Fitting an antibody to a helical patch on a SnoaL-like protein

Greasy rings and charged side chains make awkward neighbours. At this site on a SnoaL-like domain-containing protein from Gammaproteobacteria, helices present phenylalanines and tyrosine close to acidic residues and arginines. A binder has to cover the rings without stranding the charges away from water or a partner.

The target sequence: MLAKHNNSTYKQHNRNLPDKMTGLVGFLQEFVEDYPEYSYDVKRILVDGDFVIFHSHATLFKDDRGNGQKGMNIIDTWKVENGHIVEHWDSIQALDGFMRFYSQVSGGTIRNDNGVF

The starting antibody Fv: VH: DVQLQESGPSLVKPSQTLSLTCSVTGDSRTSRFVSWIRKFPGNRLEYMGYVFLRRSTQYNPSLKSRISITRDTSKNQYYLDLNSVTTEDTATYYCANLDFDYWGQGTLVTVSA VL: DIVLTQSPATLSVTPGNSVSLSCRASQSVDEYLHWYQQKSHESPRLLIKFTNERVSGIPSRFSGSGSGTDFTLSINSVETEDFGMYFCQQLSANHNTFGGGTKLEIK

All structures here are computed, and each gain or loss in binding is a prediction model's judgement of the interface, with nothing measured. Numbering runs sequentially along each chain. Antibody residues carry VH or VL, and unlabelled residues are the target's.

At the start, both chains crowd around F101, while VH R29, R54 and R71 form salt bridges with D64, E33 and D34. Each trial modifies the running best and is compared with it.

What does VL N94S do in CDR-L3? Predicted affinity stays about the same. The asparagine only grazes G108, and the serine packs against it. The closer contact brings no clear benefit, so the starting design stays.

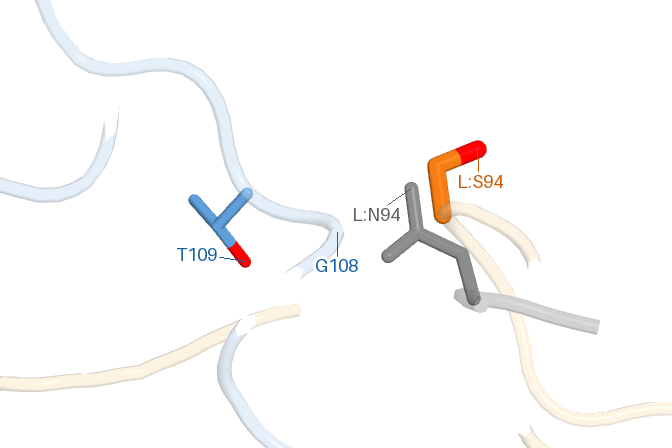
VL N94S near target G108 and T109, with the old side chain gray, the new one orange and target residues blue. In every panel, a dashed line is a polar contact in that particular model; a bond that most other predictions lack is treated as absent in the text.

How does VH T30V/R32L fare together with VL L91A? The modelled interaction gets weaker. In CDR-H1, valine loses threonine's contact with F98, and leucine packs on D34 and Y35 but lacks arginine's hydrogen bond to the D34 backbone. The small VL alanine keeps Q104 and lets go of F101 and V105. Any of these losses could contribute.

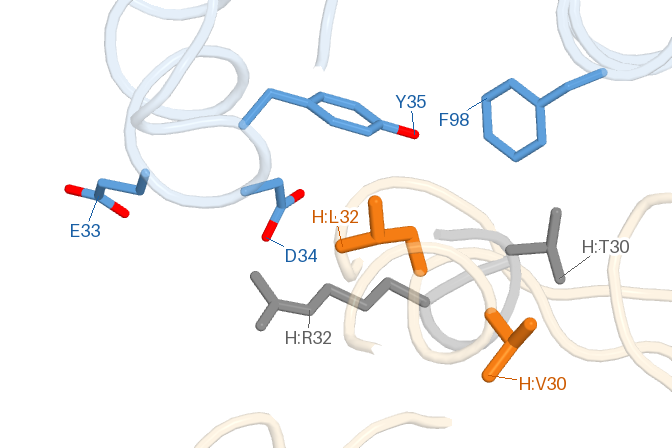
VH T30V/R32L with target E33, D34, Y35 and F98.

What happens with VL F50K in CDR-L2? Predicted affinity decreases sharply. The phenylalanine lies against R100 and F101, whereas the variant cannot be placed reliably on the target. A plausible reading is that lysine removes a flat packing surface and brings a positive charge toward an arginine.

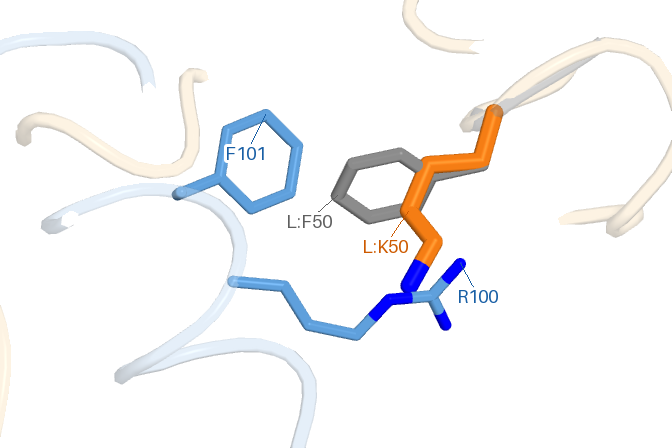
VL F50K, laid onto the earlier design's pose, with target R100 and F101.

Does the added hydroxyl of VH F100Y matter in CDR-H3? Predicted affinity is essentially unchanged. Phenylalanine packs on F101 and tyrosine only brushes it, while VH R32 picks up Y35 and contacts with Y102 and S106 drop away. The starting design remains the running best.

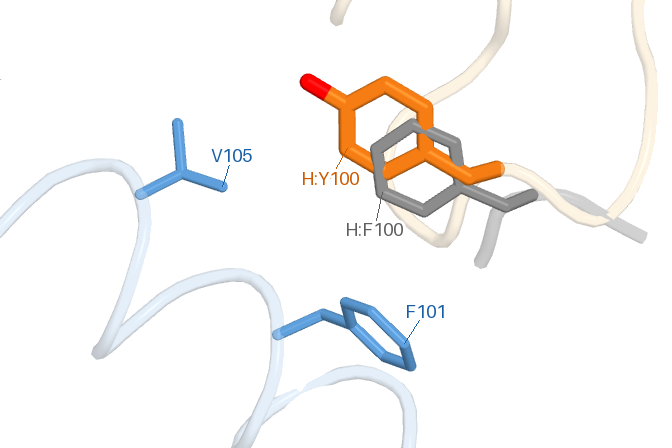
VH F100Y with target F101 and V105.

What about VH F52S/D99K with VL Y32R? The modelled interaction gets much weaker, and no dependable binding geometry emerges. Originally, VH F52 packs on F31, Y35 and Y102, VH D99 on F101, and VL Y32 on Q104. Removing two rings while adding positive charge probably suits this aromatic patch poorly, though the three effects cannot be separated.

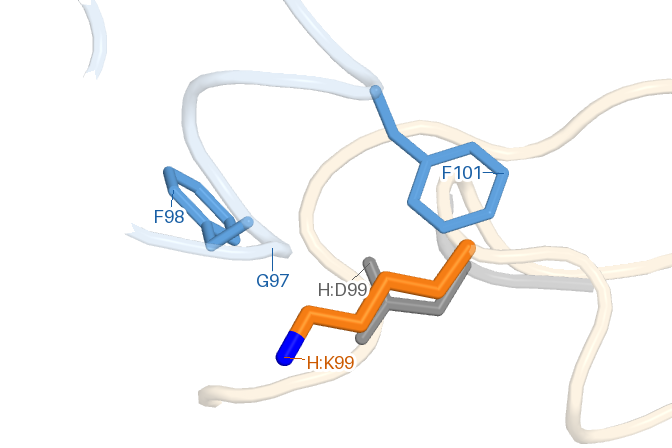
VH D99K, laid onto the earlier design's pose, with target G97, F98 and F101.

Where does VL E31D/L91P/A93N lead? Predicted affinity increases. In CDR-L1, glutamate has no stable partner, but the shorter aspartate forms a salt bridge with R100. Proline gives up leucine's packing on F101 and V105, keeps Q104 and hydrogen-bonds to it through the backbone. Where alanine just grazes Q104, asparagine packs on G107 and G108 and hydrogen-bonds to the G107 backbone. VH Y50 also gains a hydrogen bond to the V105 backbone. Better polar pairing may explain the gain, but the credit is shared, and all three changes enter the running best.

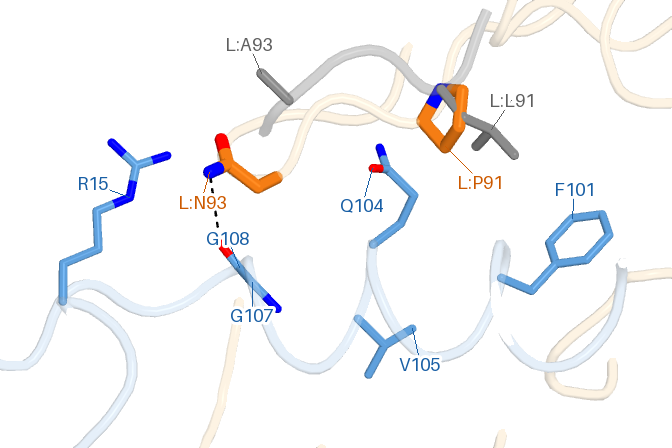
VL L91P/A93N with target F101, Q104, V105, G107 and G108.

Can one ring stand in for another with VL F50H? Predicted affinity is far lower. Histidine keeps R100 and F101 but loses phenylalanine's contact with G97, and the hydrogen bond from VH Y50 disappears. Together with the lysine result, this suggests that the position wants a broad, nonpolar face.

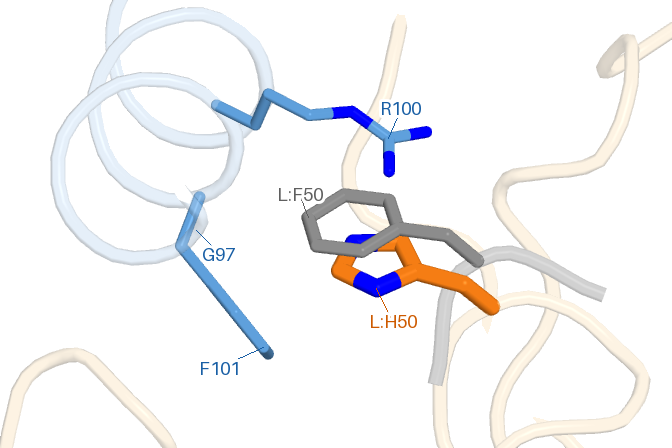
VL F50H with target G97, R100 and F101.

What comes of VL S92N in CDR-L3? The modelled interaction gets weaker. Serine and asparagine both merely skim Q104, so the contacts do not explain the drop.

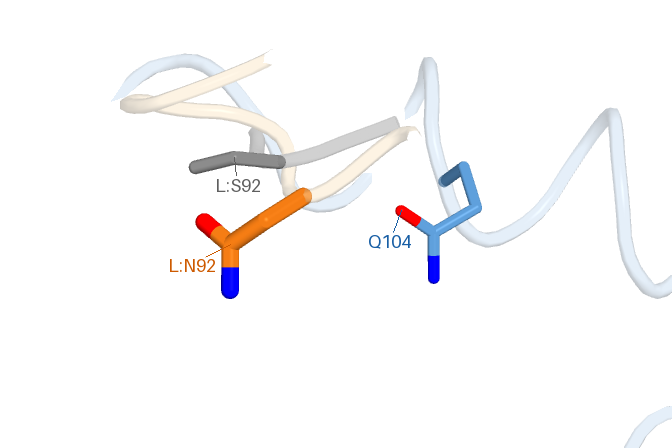
VL S92N with target Q104.

How does removing a charge with VH D99A play out? Predicted affinity decreases. Alanine packs on F101 just as aspartate does, but elsewhere VH R29 leaves F98 and VH Y50 loses its hydrogen bond as the packing rearranges. The aspartate may help shape CDR-H3, something a list of target contacts would miss.

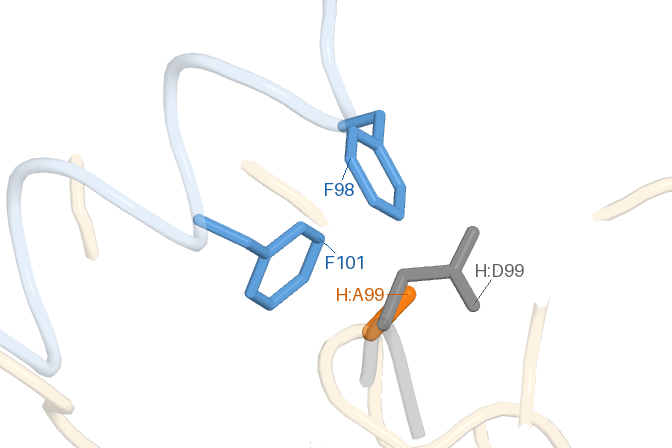
VH D99A with target F98 and F101.

And next door, what does VH L98M do? The modelled interaction gets stronger, and methionine is carried forward. Both residues pack among F98, F101, Y102 and V105, and VL P91 actually loosens its hold on Q104. The contacts alone do not account for the gain, but an unbranched, flexible side chain may settle more comfortably among these rings.

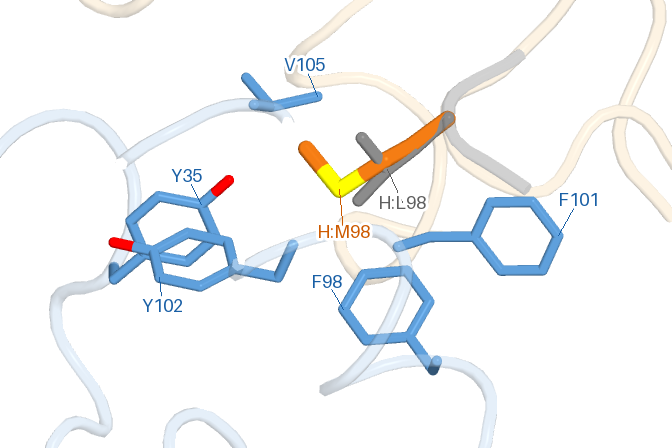
VH L98M with target Y35, F98, F101, Y102 and V105.

What is the effect of VH Y50H in CDR-H2? Predicted affinity is lower. Histidine preserves both the packing on V105 and the hydrogen bond to its backbone. However, VH R54 loses a backbone hydrogen bond with E30, and VH Q58 loses its bond to the G108 backbone. The larger tyrosine may help position the rest of the loop.

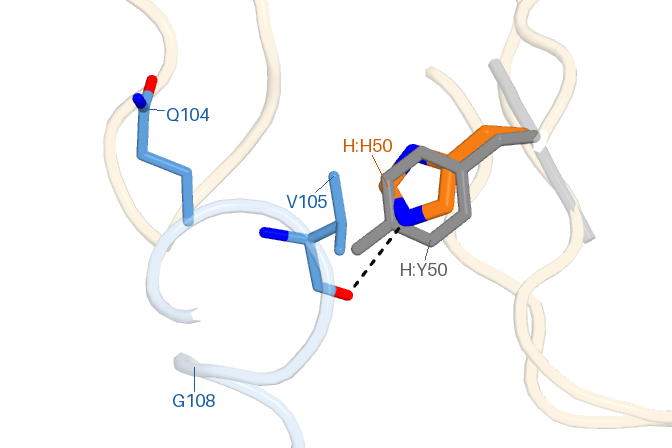
VH Y50H with target Q104, V105 and G108.

How much difference does the extra methyl of VH S56T make? Predicted affinity decreases. Serine hydrogen-bonds to R111, while threonine makes only glancing contact with R111 and F27. Along the same loop, VH F52 shifts from V105 and S106 toward F31 and Y35, and VH Q58 loses its bond to G108. The added bulk may displace CDR-H2.

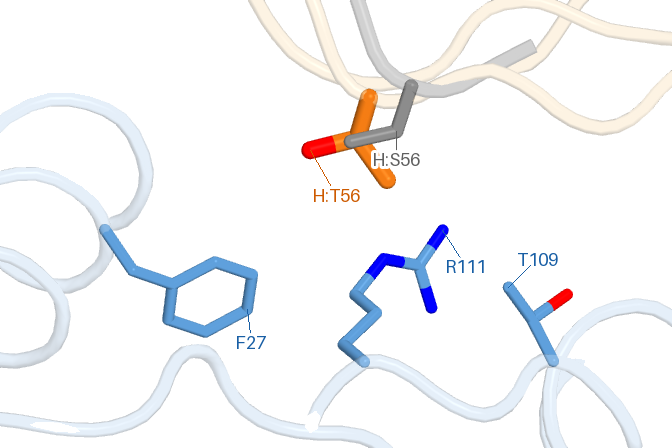
VH S56T with target F27, T109 and R111.

What does VL S92N do now that VH M98 is in place? This time predicted affinity is much lower. Again, either residue hardly reaches Q104, but VH Y50 loses its hydrogen bond and VH F52 moves off V105 and S106. The cost appears to be indirect, perhaps arising through the shape of CDR-L3.

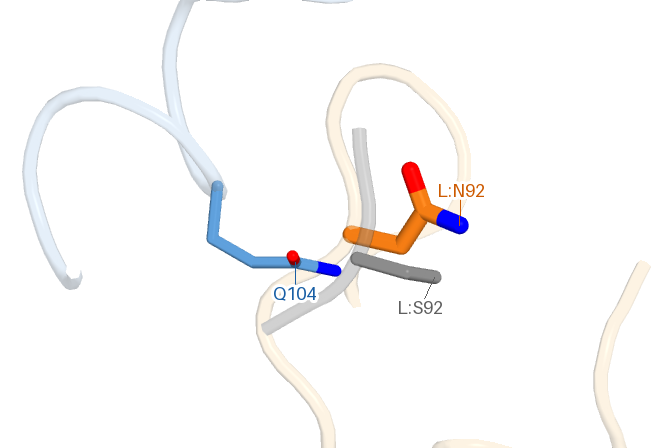
VL S92N in the VH M98 background, with target Q104.

What follows from VL P91N? Predicted affinity is higher, and asparagine joins the running best. Proline by now only brushes Q104, whereas asparagine packs on F101, and VL N94 gains a hydrogen bond to the G108 backbone. Some packing on E30 and R100 is lost elsewhere. Releasing proline's backbone constraint may let CDR-L3 fit more closely.

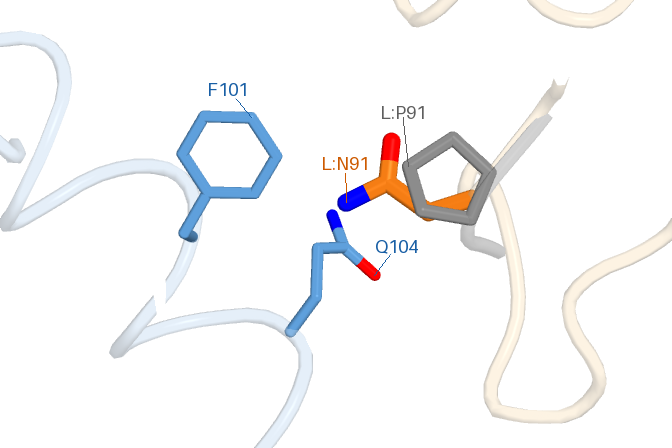
VL P91N with target F101 and Q104.

How does an amide compare with a hydroxyl in VH S56N? The modelled interaction gets weaker. Asparagine keeps the hydrogen bond to R111 and adds packing there. VH R54 trades its backbone bond with E30 for a salt bridge with D34, and VL N91 slips off F101. Since threonine also loses ground, serine's small size may matter as well as its hydrogen bond.

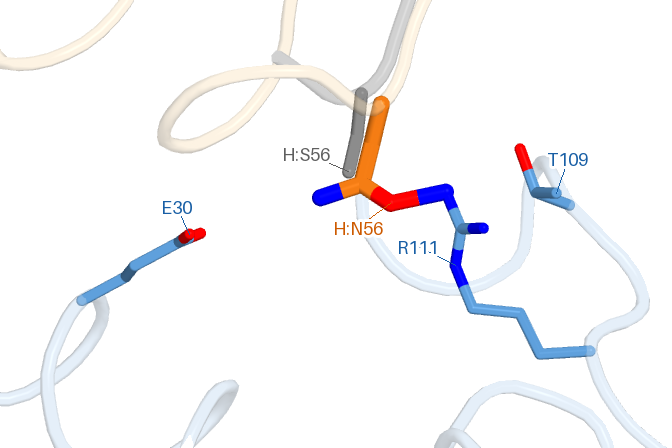
VH S56N with target E30, T109 and R111.

The best design overall carries VH L98M and VL E31D/L91N/A93N. Its interface is modelled with confidence, and its predicted affinity is far higher than the starting design's.

Its sequence: VH: DVQLQESGPSLVKPSQTLSLTCSVTGDSRTSRFVSWIRKFPGNRLEYMGYVFLRRSTQYNPSLKSRISITRDTSKNQYYLDLNSVTTEDTATYYCANMDFDYWGQGTLVTVSA VL: DIVLTQSPATLSVTPGNSVSLSCRASQSVDDYLHWYQQKSHESPRLLIKFTNERVSGIPSRFSGSGSGTDFTLSINSVETEDFGMYFCQQNSNNHNTFGGGTKLEIK

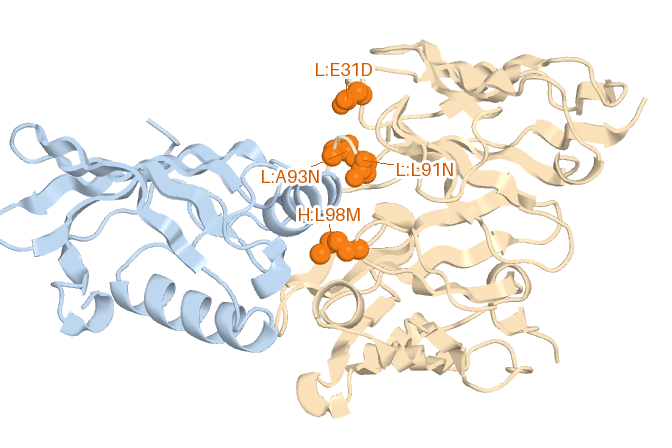
The whole final complex, with the target pale blue, the binder pale orange and side chains that differ from the start shown as orange spheres.

For this target, the predictions favor a well-packed core around F98, F101, Y102 and V105. Flexible, nonpolar methionine suits VH 98, phenylalanine suits VL 50 and tyrosine suits VH 50. VH F52 and F100 add aromatic cover, and asparagine at VL 91 also reaches F101.

Around that core, the favored design pairs charges: VH R29, R54 and R71 meet D64, E33 and D34, and VL D31 meets R100. Neutral polar groups at VH 58 and VL 94 bond to the G108 backbone, and a small serine at VH 56 bonds to R111.

The predictions argue against lysine or histidine at VL 50, histidine at VH 50, alanine in place of VH D99, and the larger replacements tried for the serines at VH 56 and VL 92. Several of these keep their immediate partners and still lower predicted affinity, so a change needs judging across the whole interface.